# Side-chain replacements in a minibinder for IF-3

The target is translation initiation factor IF-3 from Thermotogota, a protein that helps bacterial ribosomes begin protein synthesis.

Target sequence: MARTVRLVDVNGEQLGVVTTTEALKIAREKNLDLVLVSPAANPPVARIMDYGKYKYEKDKRKKEAKKKTKQTQLKEMKFRIRIDEHDFQTKTNRIQEFLEKGNKVRVVIMFRGREIVFSDKGKEILNRVSTQLQQISDVDRPPKLEGRDMWMILKPKAAPQGGKENEQQSKDEDA

Starting binder, 72 residues: SLPFVVVYDGREDRVKIYTLDGVLRATLPAEEFALIVSKELSIELIESEDGKYFRLNFYDPDGNLVMRIEKR

Backbone model:
């Protein structure tokens, strides 16, 4: 007995339940594709479409969604050399949040007036930040004094097995 | 949800198996579309780390292997 599918036309119109042979014939006559969109349904659902165009537009929307999430932005966090422990942890936690969202972070020590003579202490602060965040970040640019600021850049580590950061949970809603 | 999309290409009269990201993995005779539909086959991809080899295994709902396709 020939199996049947619930056929959906290119414009989304339900064409009813037809034999698989008939569905193939319709796709061939239209020079289009027959896509098995719900294979587990009873009967399975197939849709007539231009699959190449569908893939192209899906990839285009995915790229545009990534741009809206600011996936490659460079964030900045500034520290004073006289930062206390509470402020240090607050700012470092903020840097962690930026990194977990996929952003690079420029971490800056601002020297005021004569504080620039304490450049070693500034480097120590930057090293504390990089050490505390070493599980989730890499040093993209090491600490370096330029002008009146010392700064480094941290970047997120590639997630070894973390599909969560790729917004897998929202993927069904976009498709 | 299936890790693959089964497509009959009406221009070429062939069945094509794509990943969800749109990468073509196999091209089959048109008659295989009806087989996949009638037996409610599921598809498993096995790839080598270097990407030179992959295998598509088609299983019925009871887990029996119905069809296997290998690429060099």
């Amino acid at each position: 007995m020939a199996r049947t599918v619930r056929l959906v036309d290119v414009n989304g119109e339900q064409l009813g339940v037809v034999t698989t042979t008939e569905a193939l014939k319709i796709a061939r006559e239209k020079n289009l594709d027959l896509v098995l969109v719900s294979p587990a349904a009873n009967p399975p659902v197939a849709r007539i479409m231009d699959y190449g165009k569908y893939k192209y537009e899906k990839d285009k929307r995915k790229k545009e969604a990534k741009k809206k999430t600011k996936q490659t932005q460079l964030k900045e966090m500034k520290f004073r050399i006289r930062i206390d422990e509470h402020d240090f942890q607050t700012k470092t936690n903020r840097i962690q949040e930026f990194l977990e969202k996929g952003n690079k972070v420029r971490v800056v020590i601002m020297f005021r007036g004569r504080e620039i003579v304490f450049s070693d202490k500034g480097k120590e602060i930057l090293n504390r930040v990089s050490t505390q965040l070493q599980q989730i970040s890499d040093v993209d640019r090491p600490p370096k004094l330029e002008g009146r600021d010392m700064w480094m850049i941290l970047k997120p580590k590639a997630a070894p097995q973390g599909g969560k950061e790729n917004e897998q949970q929202s993927k069904d809603e976009d498709a | 949800s299936l890790p693959f999309v089964v497509v009959y290409d009406g221009r070429e009269d062939r069945v094509k198996i794509y990943t969800l990201d749109g990468v073509l993995r196999a091209t089959l005779p048109a008659e295989e579309f009806a087989l996949i539909v009638s037996k409610e086959l599921s598809i498993e991809l096995i790839e080598s780390e270097d990407g030179k080899y992959f295998r598509l295994n088609f299983y019925d709902p009871d887990g029996n292997l119905v069809m296997r396709i290998e690429k060099r």

The site spans the target's strand around D33 to L36, nearby loops, and helices bearing L24, R28 and Y51. All structures and binding effects here are computed, not measured, and may be mistaken. Each round makes a replacement in the baseline, the best binder so far.

## L20K

Binder loop residue L20 grazes the target's K58. Is this binder predicted to improve with L20K?

It appears not; little changes. The binder repositions, K20's backbone hydrogen-bonds to K58, and binder S38 leaves target R3. A backbone bond needs no particular side chain, which may explain the tolerance.

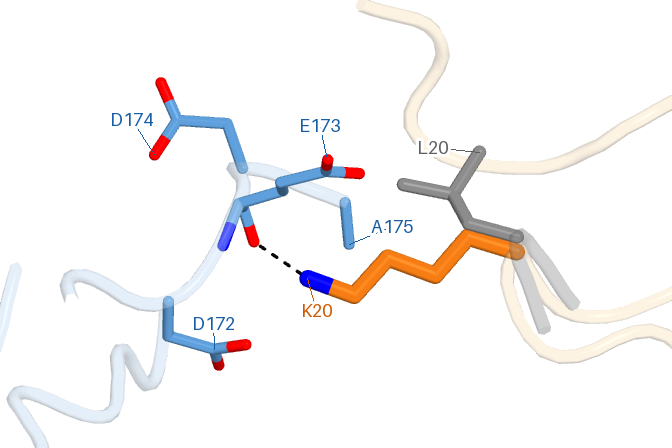
L20K with target D172 to A175 and the old binder overlaid on the new pose; old side chains are gray, new ones orange and target residues blue. In every panel, a dashed line is a polar contact in that particular model; only those that persist from model to model count as bonds in the text.

## Y18E

Y18, on the binder's second strand, rests against the target's Y51. Can I order Y18E without expecting to lose binding?

No, predicted binding drops sharply, and no reliable complex emerges. A charged carboxylate is probably a poor partner for Y51's ring.

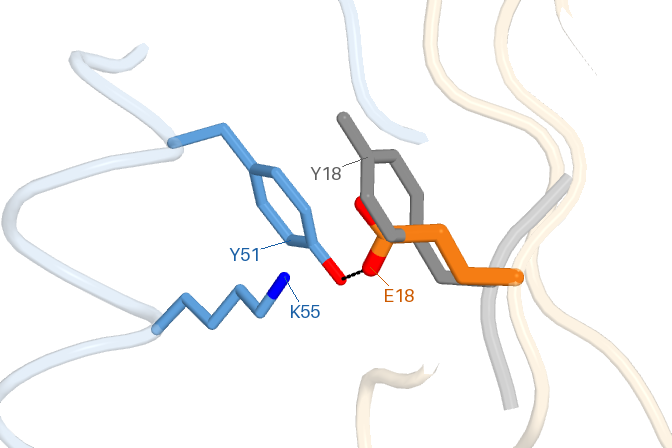
Y18E with target Y51 and K55.

## P61A

Binder loop residue P61 has no lasting contact with the target. True or false: P61A is predicted to cost some binding.

False; binding should be retained. A61 also stays clear. The binder settles differently, with its E44 forming a salt bridge to target K91, its I46 touching K91, and its E49 nearing the like-charged E97, for no apparent net gain.

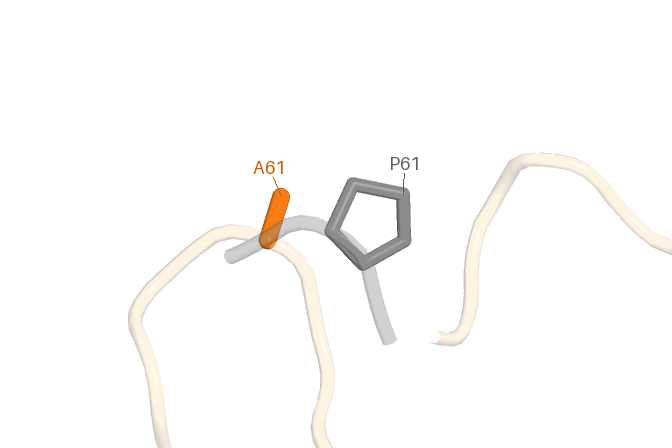
P61A, with the old binder overlaid on the new pose and no target residue nearby.

## Y18L

Binder Y18 leans on target Y51. In your view, would Y18L be expected to make the binder stick better?

No, predicted binding stays roughly where it was. Leucine keeps the Y51 contact. Since glutamate fares badly here, a nonpolar surface seems to matter more than an aromatic ring.

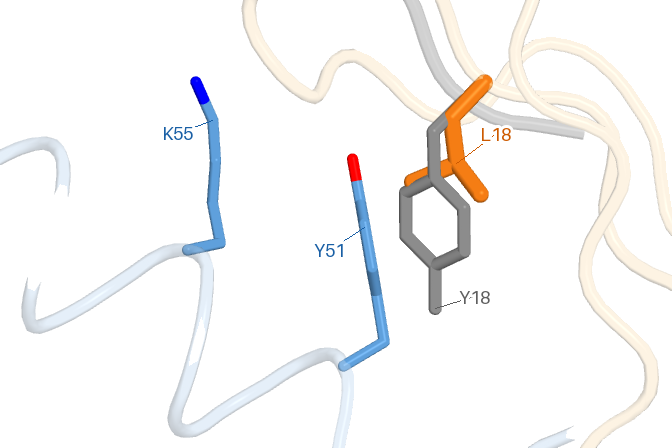
Y18L with target Y51 and K55.

## R11M

Binder loop residue R11 touches target N31, hydrogen-bonds to its backbone and forms a salt bridge with D33. Does R11M improve the modelled binder?

It appears not; predicted binding worsens. The binder moves, and M11 keeps only the nonbonded contact with N31. Methionine lacks arginine's charge and side-chain hydrogen-bond donors, which likely accounts for the loss.

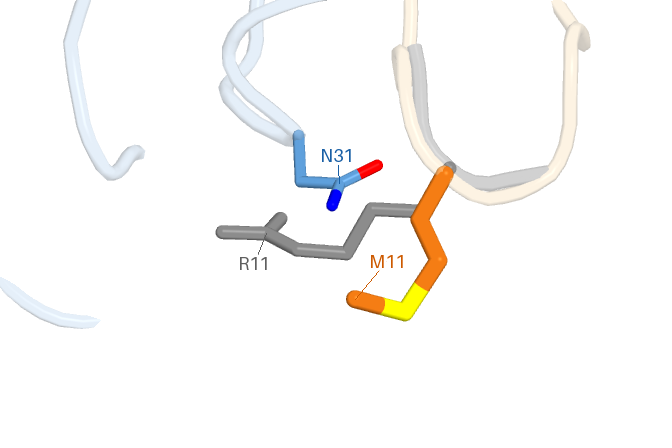
R11M with target N31, the old binder overlaid on the new pose.

## I36V

I36, in the binder's helix, makes no consistent target contact. Can I order I36V and expect to keep binding?

Yes, binding should hold steady. V36 also stays off the target. In an altered pose, binder D21 pairs with target K62, while binder K39 touches P44 and hydrogen-bonds to A40's backbone. These additions bring no clear benefit, so the baseline stands.

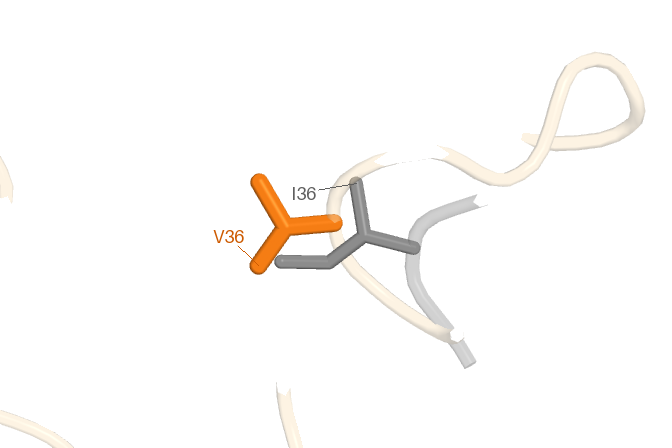
I36V, with the old binder overlaid on the new pose and no target residue in range.

## Y8L

Y8, on the binder's first strand, nestles against target L24, A27 and L34, hydrogen-bonds to R28, and pairs backbones with L34. True or false: Y8L would cost predicted binding.

True, the predicted loss is large, with no dependable binding arrangement. Leucine is nonpolar, but probably cannot fill the ring's space, and it has no hydroxyl to offer R28.

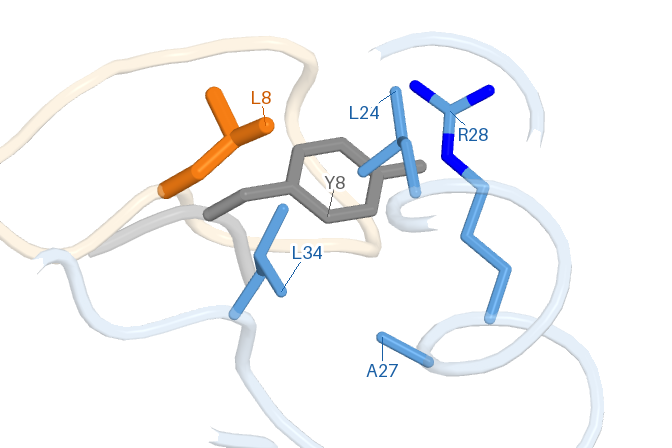
Y8L with target L24, A27, R28 and L34.

## D13E

D13, on the binder's second strand, forms a salt bridge with target R28. Would you expect D13E to tighten binding?

No, predicted binding is about the same. E13 touches R28 without the salt bridge. Binder R11 loses its bridge to target D33, and binder S38 leaves R3. Neither bridge seems indispensable, perhaps because a negative charge remains beside R28.

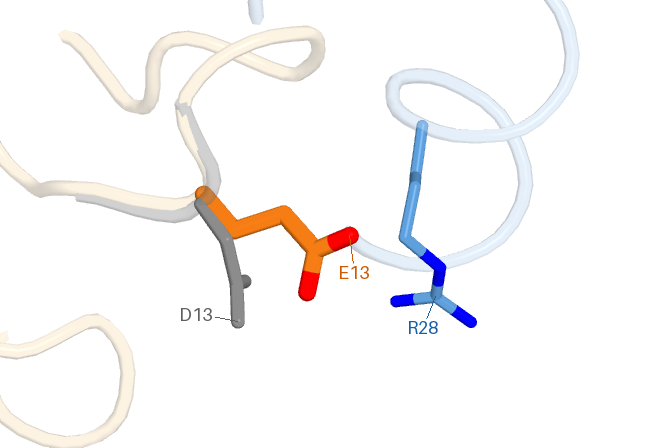
D13E with target R28, the old binder overlaid on the new pose.

## F33K

F33, in the binder's helix, sits against target T20, L24, L34 and L36. Is F33K a predicted improvement?

It appears not; modelled binding becomes far worse, and the binder cannot be placed reliably. Lysine likely suffers from bringing a charge, and no ring, to a largely nonpolar patch.

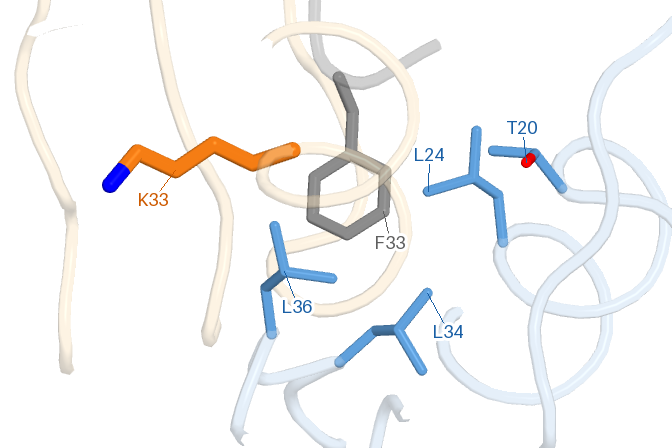
F33K overlaid on the earlier pose, with target T20, L24, L34 and L36.

## V6E

V6, on the binder's first strand, meets target L36 through both side-chain contact and backbone hydrogen bonding. Can I order V6E without a predicted loss?

No, binding likely drops steeply, and the model finds no convincing complex. Glutamate puts a charge beside leucine and favors strands less than valine does, either of which could unsettle the pairing.

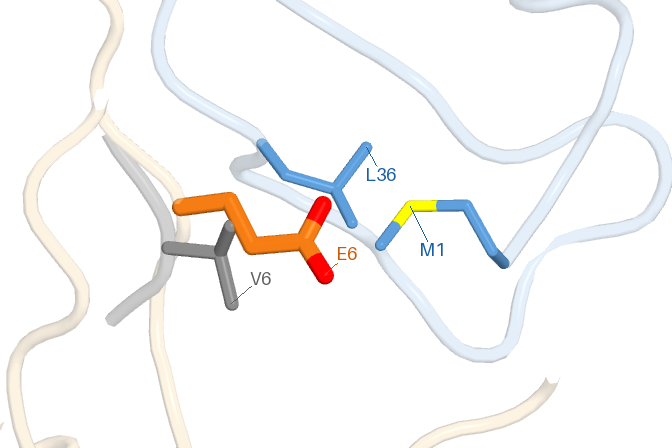
V6E with target M1 and L36.

## F33V

Binder F33 covers the target's T20, L24, L34 and L36. True or false: F33V is expected to give up some binding.

True, predicted binding falls greatly, leaving the binder's placement uncertain. Valine adds no charge, so nonpolar character alone seems insufficient. It is probably too short to span the patch.

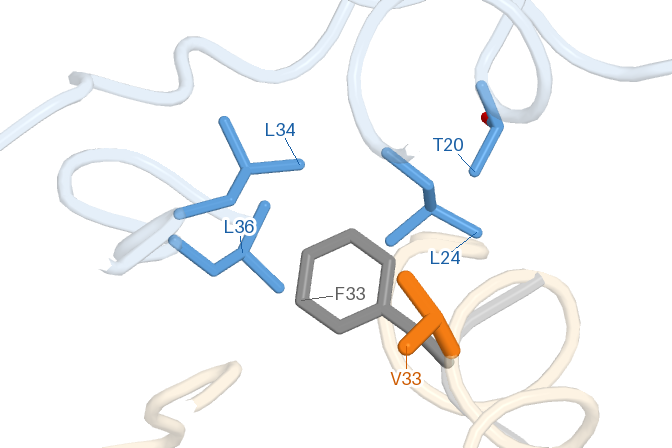
F33V overlaid on the earlier pose, with target T20, L24, L34 and L36.

## R25Y

R25, on the binder's third strand, has no regular contact with the target. Does R25Y make the binder stick better in the model?

Yes, predicted binding improves, and R25Y joins the baseline. Y25 also stays off the target, but the binder adjusts and its D21 gains a salt bridge with target K62. That bridge appears with I36V too, without benefit, so the contacts do not fully explain the gain.

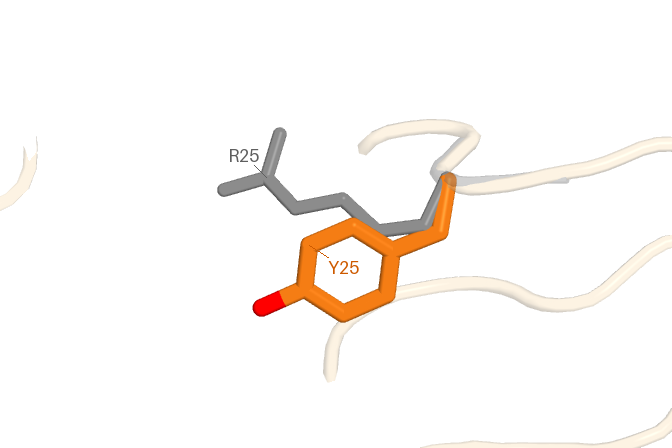
R25Y, with no target residue close enough to draw.

## F33I

In the new baseline, binder F33 contacts target T20, L24 and L34. Is this binder predicted to benefit from F33I?

It appears not; computed binding is much worse. I33 reaches only L24. The binder's D21, A34 and V37 also lose target K62, T20 and P44, respectively. Together with lysine and valine, this suggests that the patch needs a broad ring.

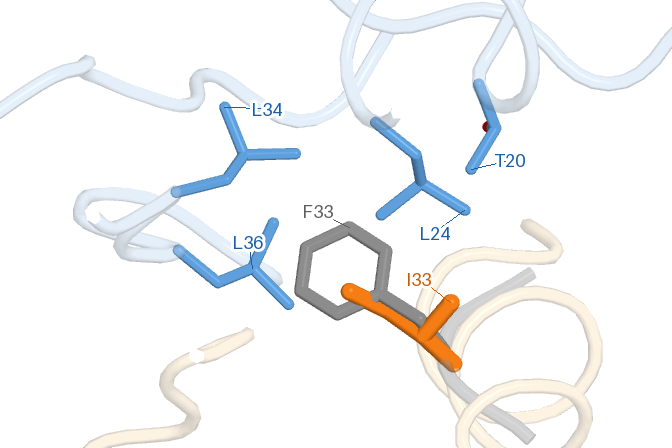
F33I with target T20, L24, L34 and L36.

## Y8K

Binder Y8 lies against target L24, A27 and L34, bonding to R28 and to L34's backbone. Can I order Y8K and expect binding to last?

No, predicted binding falls heavily, and no credible complex forms. Lysine may be repelled by R28, but uncharged leucine also fares badly, so losing tyrosine's ring and hydroxyl is the likelier shared cause.

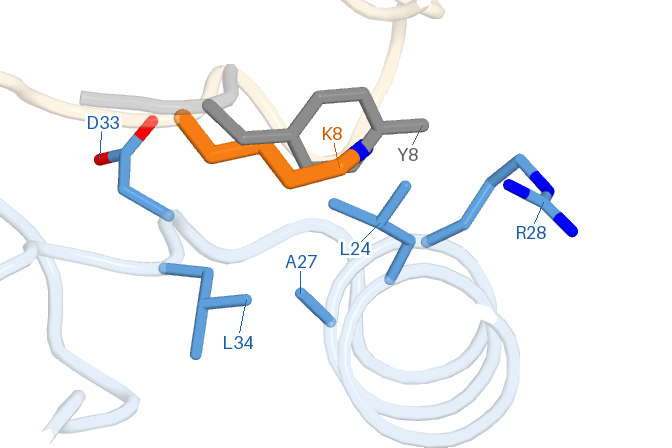
Y8K overlaid on the earlier pose, with target L24, A27, R28, D33 and L34.

## D13S

Binder D13 pairs with the opposite charge of target R28. True or false: D13S would weaken predicted binding.

True, some binding is expected to go. S13 only brushes R28. As the binder moves, its R11 loses the bridge to target D33, its L2 leaves P39 and its A34 leaves T20. Glutamate is tolerated here, suggesting that negative charge or reach toward R28 helps.

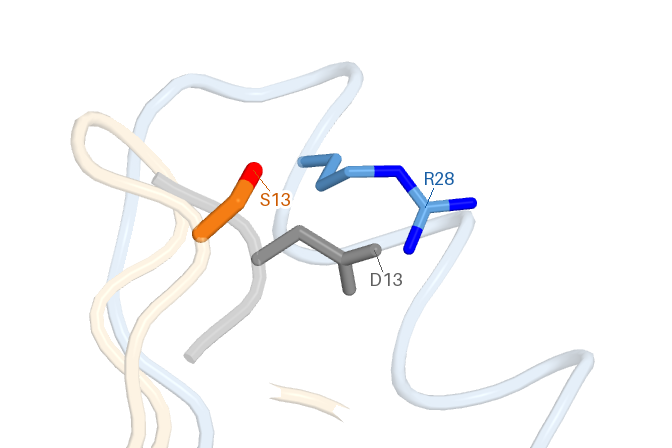
D13S with target R28, the old binder overlaid on the new pose.

## E32A

E32, in the binder's helix, forms no persistent target contact. Would you predict that E32A helps the binder stick?

Yes, computed binding improves, and E32A is carried forward. A32 stays clear of the target, but neighboring F33 regains target L36, and binder V37 reaches R3. Alanine favors helices and may help this one seat against the site.

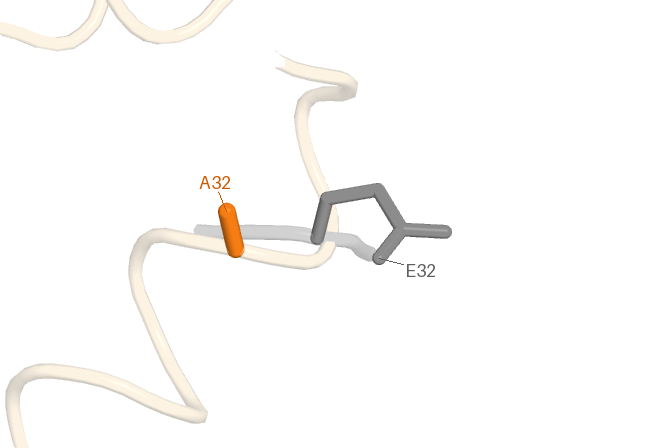
E32A, with no target residue within drawing range.

## V6P

Binder V6 touches target L36 and hydrogen-bonds with it, backbone to backbone. Does V6P improve the predicted binding?

It appears not; the prediction is far worse. P6 keeps the L36 contact and a backbone bond, but binder V37 and S38 lose target R3, and binder K39 loses M1. Proline has no backbone NH and constrains the chain, so, like glutamate, it may suit this strand poorly.

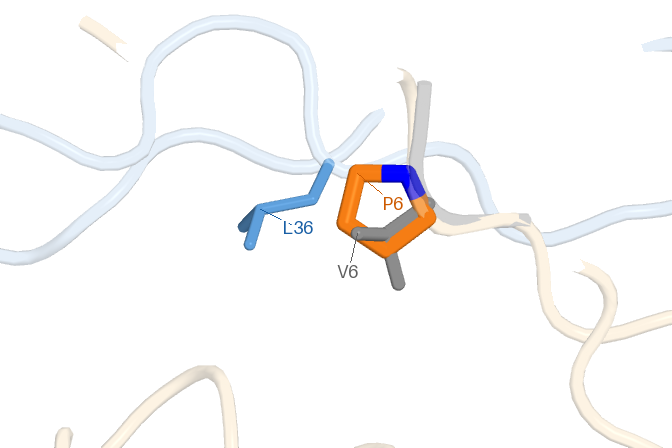
V6P with target L36, the old binder overlaid on the new pose.

## What the target wants from a binder

The best design is R25Y+E32A, predicted with a confident interface and far better binding than the start.

Final sequence: SLPFVVVYDGREDRVKIYTLDGVLYATLPAEAFALIVSKELSIELIESEDGKYFRLNFYDPDGNLVMRIEKR

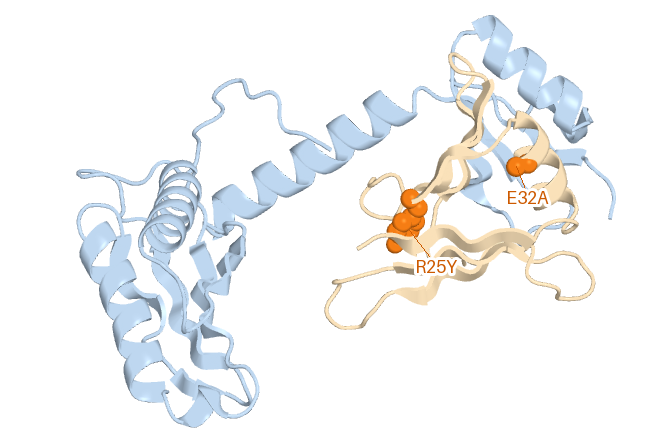
The final complex, with the target pale blue, the binder pale orange and the changed side chains as orange spheres.

The predictions favor a binder strand that pairs with the target's L34 and L36, with valine at binder position 6 and tyrosine at 8. They also favor phenylalanine at 33 to cover the target's T20, L24, L34 and L36, and a nonpolar surface at 18, tyrosine or leucine, against target Y51.

At the polar edge, they favor arginine at binder position 11, facing target N31 and D33. An acidic residue is preferred at 13, although its salt bridge to target R28 is not seen in the final model. Tyrosine at 25 and alanine at 32 appear to help indirectly, while positions 20, 36 and 61 tolerate the replacements tried.

The predictions argue against glutamate at 6 or 18, proline at 6, and exchanging the rings at 8 or 33 for aliphatic or charged side chains.